Designing a minibinder for the sporulation protein YabP

The binder covers a mostly strand-built surface of YabP, a sporulation protein from Natroniella. This surface offers a phenylalanine and several aliphatic side chains, acidic residues nearby, and backbone groups open to hydrogen bonding.

The target sequence, which may be one domain of the protein: MTENNGAKQNLELYDRKLLNLTGVVEVINFDETKIVLETNLGSLVILGEELHINQLDLDSSKLSVDGYIRELKYDQELHKGGIIKRLFK

The starting minibinder, 83 residues long: NNKEPLSKEREREFRNHLLEEARELKRNGLIDEKEYKAILEAIVYAYPNAGETVESILKYMRKYLSDRGQDEVFKKFIDILLQ

This is the structural model for those sequences.
Amino acid sequence: MTENNGAKQNLELYDRKLLNLTGVVEVINFDETKIVLETNLGSLVILGEELHINQLDLDSSKLSVDGYIRELKYDQELHKGGIIKRLFK
Amino acid sequence: NNKEPLSKEREREFRNHLLEEARELKRNGLIDEKEYKAILEAIVYAYPNAGETVESILKYMRKYLSDRGQDEVFKKFIDILLQ
Repeated sequence: MTENNGAKQNLELYDRKLLNLTGVVEVINFDETKIVLETNLGSLVILGEELHINQLDLDSSKLSVDGYIRELKYDQELHKGGIIKRLFK
Repeated sequence: NNKEPLSKEREREFRNHLLEEARELKRNGLIDEKEYKAILEAIVYAYPNAGETVESILKYMRKYLSDRGQDEVFKKFIDILLQ
């Protein structure tokens, strides 16, 4: 019996040449070396070479990228709400 | 000229222009979130499938949107873009 554990984003990387990602909210910018996304887990920057978005379906929050993928970087900045809540607790 | 082949740099500049215009339309309330997402998907669709001309890029964007019953979204976007 398979339970839905509330996962909001899946990332599948095959051979560092194909990336399938869910939880995509918006594509901010893209070219052959850099793709900048907003996701449900924050901003995500994909760095590489010969990057192409094969498919984008924002209604289902899915994106597929091929090319040479070097880095997947989530934004590490603290949100204002998180810092303020911690200071006031 | 819409029929003249674009260099790689000009293609990137045009892509950035399309993305910026779509965001501006959403920010100003001229398109809603659903229309904005459709335009983003059309831009992404056009670049791996179109040739190196503005005409080809716009043709593939229109194909994407028309196939999904959203030709009026394309017309609205392009009317502003080509002013």

All structures and outcomes here are computed predictions, and real binding may differ.

At the start, the binder's first helix lays Arg15 and Leu19 against target Phe30, while its Arg23 reaches the backbone of target Ile28. The second helix sets Val44 among target Phe30, Ile53 and Leu56, and gathers Lys37, Leu40 and Glu41 around target Leu58. Every edit is made to the binder, and each design is built from and compared with the incumbent, the best design so far.

What is your best estimate: does Arg23→Asn strengthen, weaken or preserve binding?

Result: Weakens it greatly, by this estimate. Arg23 hydrogen-bonds to the backbone of target Ile28, and with asparagine the binder cannot be placed reliably. The shorter side chain probably cannot span the gap.

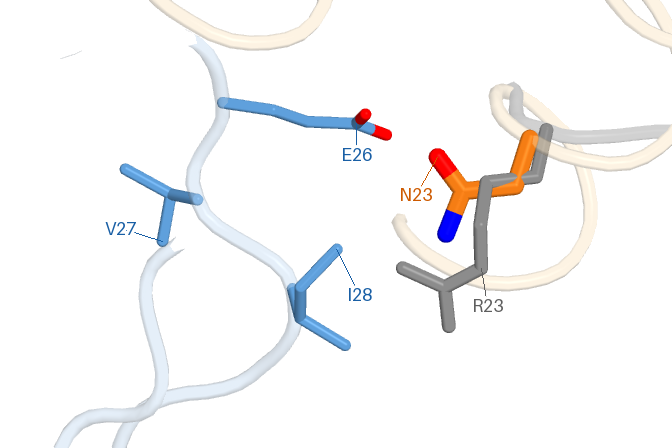
Arg23→Asn laid onto the incumbent's pose near target Glu26, Val27 and Ile28, with the old side chain gray, the new one orange and target residues blue. Each close-up shows one of several predicted models, with close polar atoms joined by dashes; the text follows the consensus of the predictions, so the two can differ.

Is the Val44→Thr design expected to gain or lose affinity relative to the incumbent?

Result: It loses predicted affinity. Threonine touches target Phe30, Ile53 and Leu56 just as valine does. The two have similar shapes, so the likely cost is putting a hydroxyl in an oily patch.

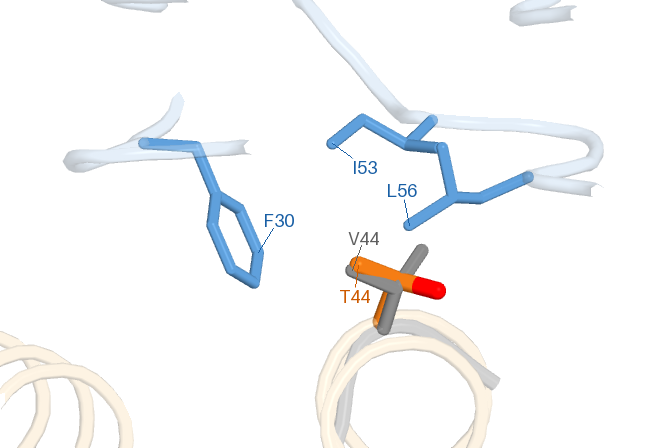
Val44→Thr with target Phe30, Ile53 and Leu56.

Does Asn49→Lys strengthen or weaken the modelled complex?

Result: It strengthens the modelled complex and is carried forward. Neither residue at this loop position makes steady contact with the target. Elsewhere, binder Pro48 now meets target His52, and binder Arg12 loses its salt bridge to target Asp31. Added positive charge may suit this acidic surface, but the contacts leave the cause open.

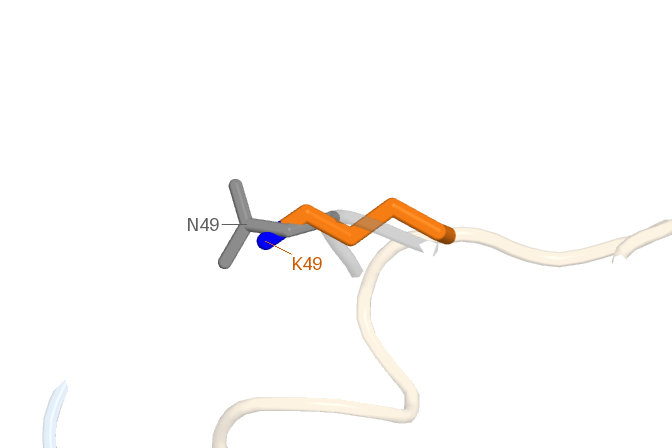
Asn49→Lys, with no target residue close enough to draw.

Is the Leu19→Phe + Tyr47→Phe + Glu52→Gln design predicted to be a poorer binder than the incumbent?

Result: No, it is predicted to be better, and all three edits are kept. Phe19 retains leucine's contacts with target Asn29 and Phe30 and adds Val27. In the binder's loop, Phe47 stays against target Phe30, and position 52 still has no steady contact. Binder Ile43 loses touch with target Phe30. The larger side chain at 19 may cover the strand more fully, though no edit can be credited alone.

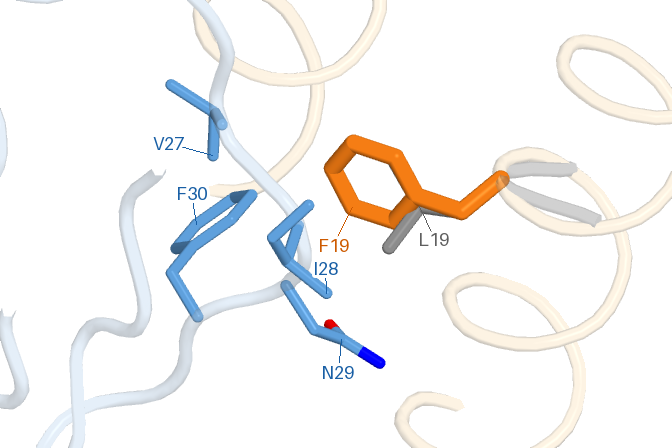
Leu19→Phe beside target Val27 through Phe30, with the old binder laid onto the new pose.

Would you expect the Lys37→Ile design to bind less or more avidly than the incumbent?

Result: Far less avidly, in the prediction. Both side chains rest on target Leu58, but the incumbent's salt bridge from binder Lys8 to target Glu32 disappears. Losing a positive charge near target Asp59 might matter, though the local contacts do not explain so large a drop.

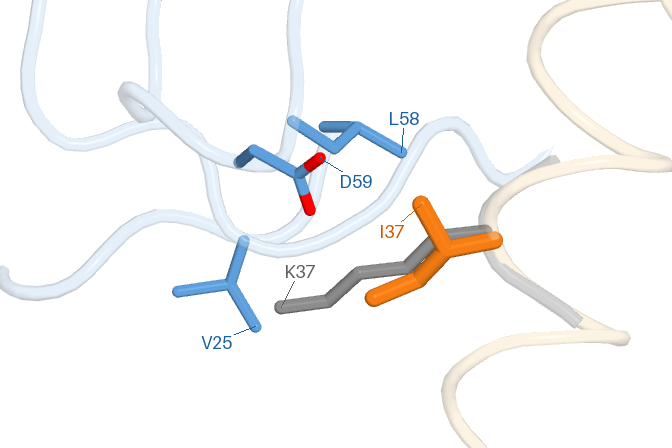
Lys37→Ile with target Val25, Leu58 and Asp59.

What's the verdict on Arg15→Met + Glu41→Ile + Val44→Asp?

Result: Unfavourable, with much weaker predicted binding. No dependable arrangement emerges. In the incumbent, Arg15 hydrogen-bonds to target Asn29 and the Phe30 backbone, and Glu41 to the target's Leu58 backbone. The edits remove those polar groups and bring a charge to the hydrophobic site of binder Val44. Any of these could be responsible.

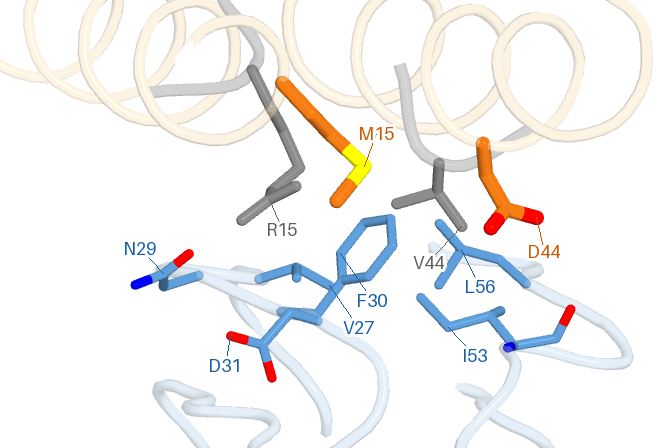
Val44→Asp and Arg15→Met near target Asn29, Phe30, Ile53 and Leu56.

By your estimate, does Phe19→Tyr strengthen, weaken or preserve binding?

Result: Weakens it sharply, by this estimate. The ring stays on target Asn29 and Phe30 but trades Val27 for Ile28, while binder Ile43 regains target Phe30. The added hydroxyl makes no hydrogen bond to the target and may be costly to bury.

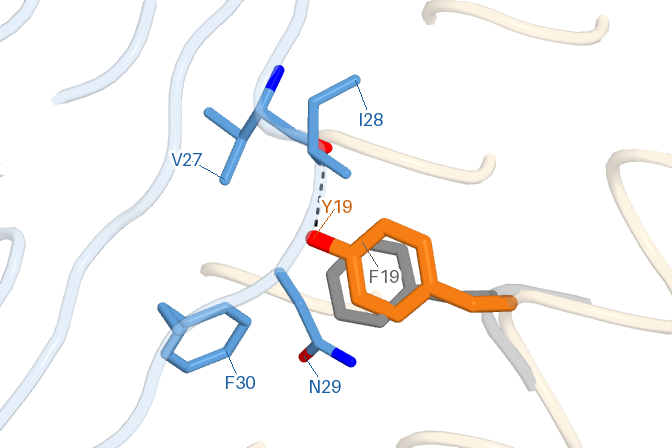
Phe19→Tyr with target Val27, Ile28, Asn29 and Phe30.

Explain whether the Leu40→Phe design gains or loses predicted affinity.

Result: It loses a great deal of predicted affinity. Leu40 lies against target Leu58, and with phenylalanine the binder's position becomes uncertain. The ring is plausibly too bulky to fit between the second helix and the target.

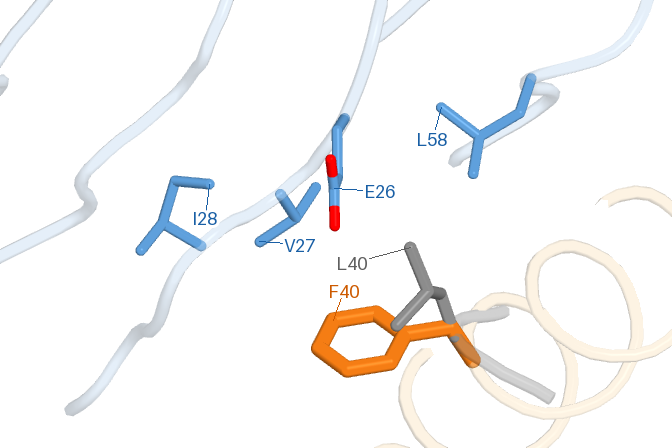
Leu40→Phe with target Glu26, Val27, Ile28 and Leu58.

Does Glu41→Leu strengthen or weaken the computed complex?

Result: It greatly weakens the computed complex. Leucine removes a like charge near target Asp57 and still touches Leu56, but gives up both the packing and the backbone hydrogen bond at target Leu58. Binder Phe19 also loses target Val27. These losses seem to outweigh the charge relief and a new hydrogen bond from binder Tyr45 to the target's Leu56 backbone.

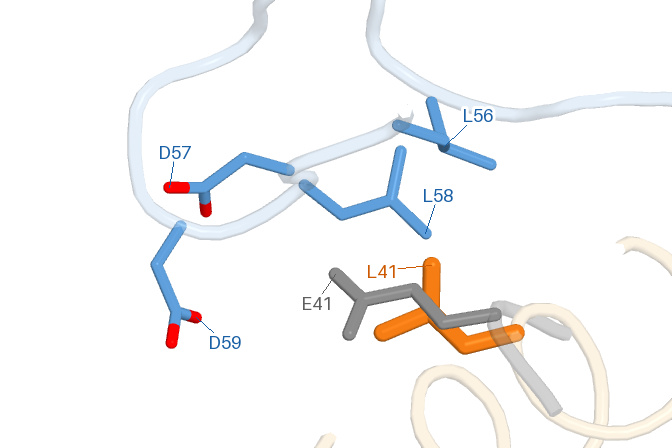
Glu41→Leu beside target Leu56 through Asp59.

Is the Tyr36→Gln design expected to be a poorer binder than the incumbent?

Result: Yes, it is predicted to be far poorer. Tyr36, on the second helix, both leans on target Glu26 and hydrogen-bonds to it, whereas the glutamine design has no trustworthy placement. Glutamine can also form hydrogen bonds, which suggests that the ring's shape or reach matters.

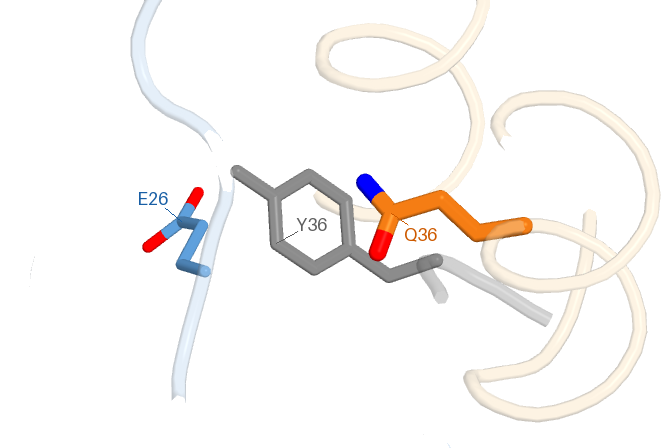
Tyr36→Gln with target Glu26.

Can you say whether the Lys8→His + Arg12→Trp + Lys37→Val design is modelled to bind less or more avidly?

Result: Much less avidly, as modelled. In the incumbent, Lys8 pairs with target Glu32, Arg12 grazes target Phe88 and Lys89, and Lys37 meets target Leu58. The edited binder finds no convincing position. Removing three positive charges may hurt against an acidic surface, but the effects cannot be separated.

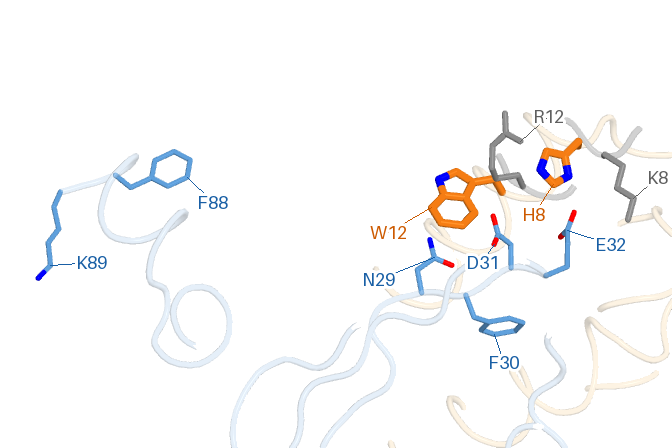
Arg12→Trp and Lys8→His near target Asp31, Glu32, Phe88 and Lys89.

What's the verdict on Arg15→Asn + Glu41→Phe + Val44→Ile?

Result: Unfavourable, with far weaker binding expected. The predicted docking is unreliable. Asn15 may be too short for arginine's bond to the target's Phe30 backbone, Phe41 cannot replace glutamate's bond to the target's Leu58 backbone, and Ile44 may crowd valine's site. Their shares of the loss are unknown.

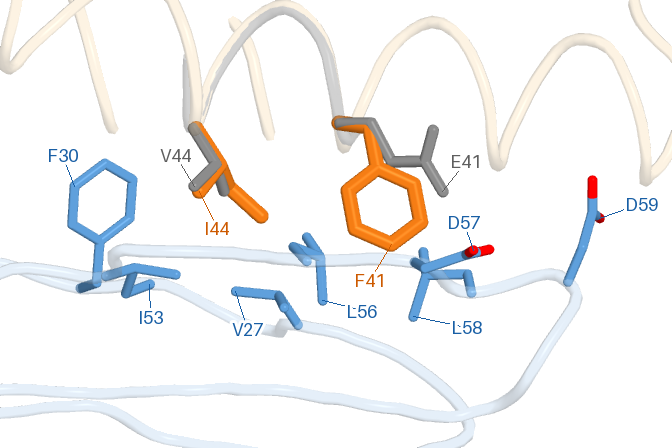
Glu41→Phe and Val44→Ile laid onto the incumbent's pose near target Phe30, Ile53, Leu56 and Leu58.

Could you estimate whether Asn16→Ser strengthens, weakens or preserves binding?

Result: Strengthens it, by this estimate, and the edit joins the incumbent. Both residues hydrogen-bond from the first helix to target Asn29. Binder Tyr45 gains a bond to the target's Leu56 backbone, while binder Arg15 loses its bond to target Asn29 and binder Tyr36 its packing against target Glu26. The smaller serine may let the helices settle better, though these mixed changes do not establish that.

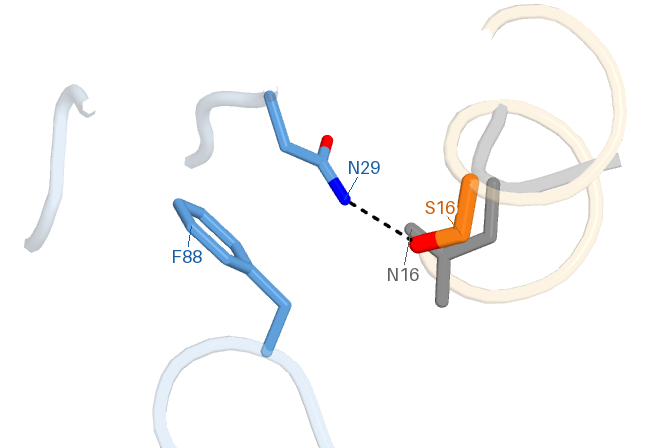
Asn16→Ser with target Asn29 and Phe88.

Does the Arg12→Ile + Glu41→Asn + Tyr45→Asn design gain or lose computed affinity?

Result: It loses computed affinity by a wide margin. Position 12 remains at the fringe, and the two asparagines preserve the bonds to the target's Leu58 and Leu56 backbone. However, position 41 now touches target Asp57 in place of Leu56, and binder Arg15 no longer rests on target Asp31. Keeping those hydrogen bonds is apparently not enough, although no single edit can be blamed.

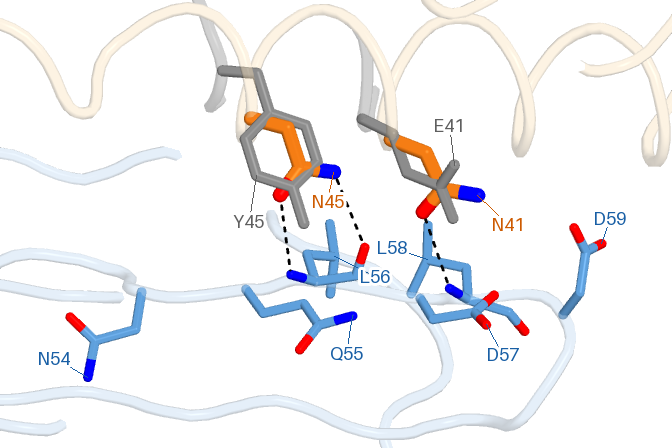
Glu41→Asn and Tyr45→Asn beside target Asn54 through Asp59.

Does Tyr36→His strengthen or weaken the predicted complex?

Result: It does neither appreciably in the prediction, so Tyr36 stays. Histidine lies against target Glu26 without the hydrogen bond, and binder Arg23 gains a salt bridge to that glutamate. Binder Val44, Tyr45 and Arg68 lose their links to target Val27, Leu56 and Asp59, respectively. Set beside the glutamine design, this suggests that a flat ring matters more here than the hydrogen bond.

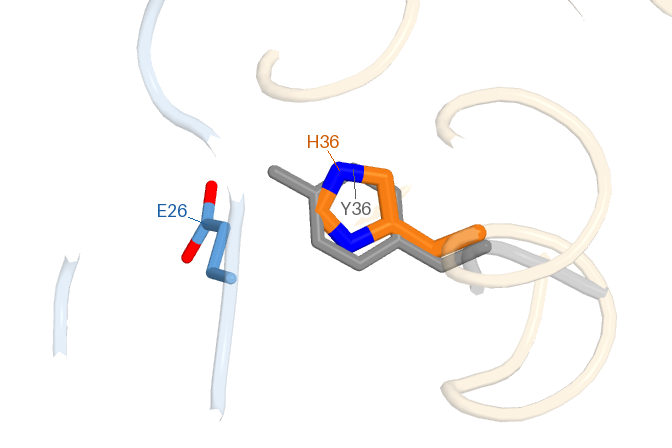
Tyr36→His with target Glu26.

With Ser16 now in the binder, is the Phe19→Tyr design predicted to bind more poorly than the incumbent?

Result: Yes, far more poorly, as modelled. Phe19 now spans target Val27 through Phe30, while tyrosine keeps only Asn29 and Phe30. Binder Tyr45 also loses its bond to target Leu56. Again the hydroxyl seems to disturb how the ring sits on the strand.

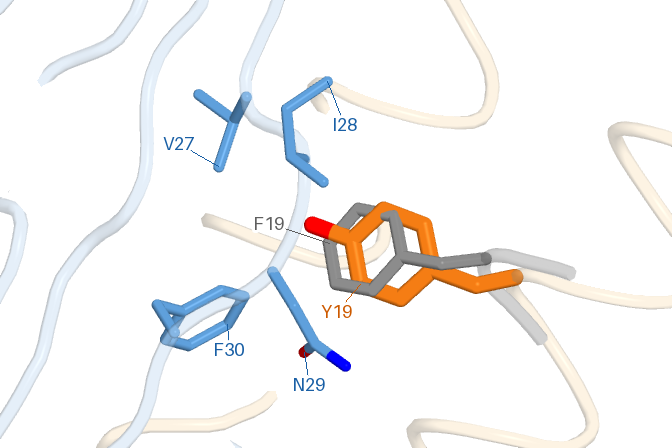
Phe19→Tyr beside target Val27 through Phe30.

On this same incumbent, would you expect the Leu40→Phe design to bind less or more avidly?

Result: Far less avidly, by prediction. Leu40 here touches target Glu26 as well as Leu58, and phenylalanine again leaves the binder without a credible placement. The repeat supports the idea of a size limit.

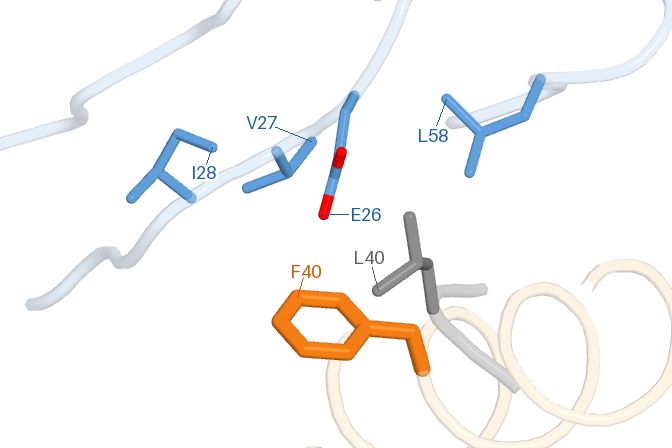
Leu40→Phe near target Glu26 through Ile28 and Leu58.

What's the verdict on Tyr45→Phe?

Result: Neutral, with predicted binding about unchanged, so Tyr45 stays. Removing the hydroxyl from this second-helix residue ends its bond to the target's Leu56 backbone, but the ring settles against target Gln55 and Leu56. Binder Tyr36 also regains its packing with target Glu26. The added packing may offset the lost bond.

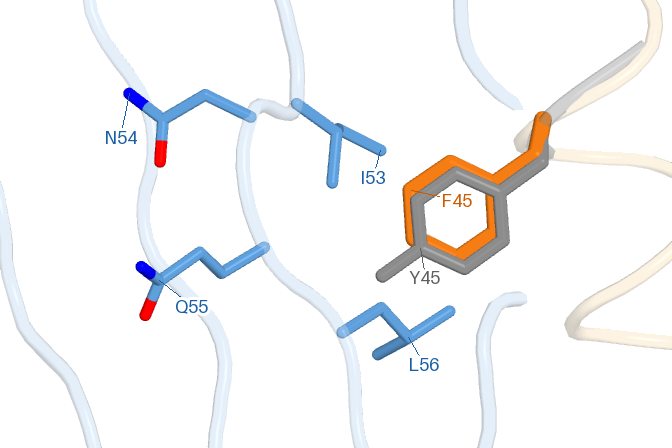
Tyr45→Phe beside target Ile53 through Leu56.

What is your best estimate for Ser16→Leu + Arg23→Ile + Val44→Met: stronger, weaker or preserved binding?

Result: Much weaker, by this estimate. The complex has no well-defined arrangement. Leucine and isoleucine cannot supply the side-chain hydrogen bonds to target Asn29 and the Ile28 backbone, and methionine may overfill valine's site. The loss agrees with the earlier edit at binder Arg23, without singling that position out.

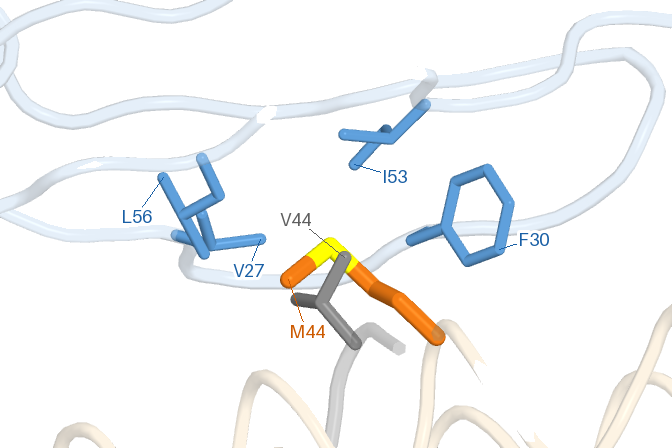
Val44→Met with target Val27, Phe30, Ile53 and Leu56.

The best design overall carries Asn16→Ser + Leu19→Phe + Tyr47→Phe + Asn49→Lys + Glu52→Gln. It is predicted to be far better than the start, and its interface is modelled with confidence.

Its sequence: NNKEPLSKEREREFRSHLFEEARELKRNGLIDEKEYKAILEAIVYAFPKAGQTVESILKYMRKYLSDRGQDEVFKKFIDILLQ

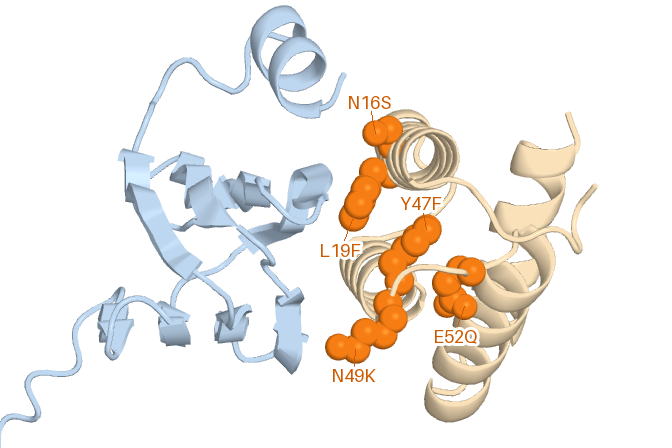
The whole final complex, with the target pale blue, the binder pale orange and side chains that differ from the start as orange spheres.

For this target, the predictions favor closely fitted hydrophobic side chains at the centre of the interface. Binder Phe19 covers target Val27 through Phe30, binder Leu40 meets target Glu26 and Leu58, and the small, nonpolar binder Val44 sits among target Val27, Phe30, Ile53 and Leu56.

Around that centre, they favor polar side chains long enough to reach the target's backbone: binder Arg15, Arg23 and Glu41 bond to target Phe30, Ile28 and Leu58, respectively, though Arg15 is never edited alone. They also prefer serine at binder position 16, facing target Asn29, and lysine at binder positions 37 and 49. Rings suit binder positions 36 and 45, where histidine and phenylalanine, respectively, do about as well as tyrosine. On the binder's third helix, Arg68 adds a salt bridge to target Asp59.

The predictions argue against adding a hydroxyl at binder position 19 or 44, placing a bulky ring at 40, shortening Arg23, or trading the ring at 36 for glutamine. They also disfavor replacing binder Lys37 or Glu41 with an aliphatic residue, even though both sit against a target leucine.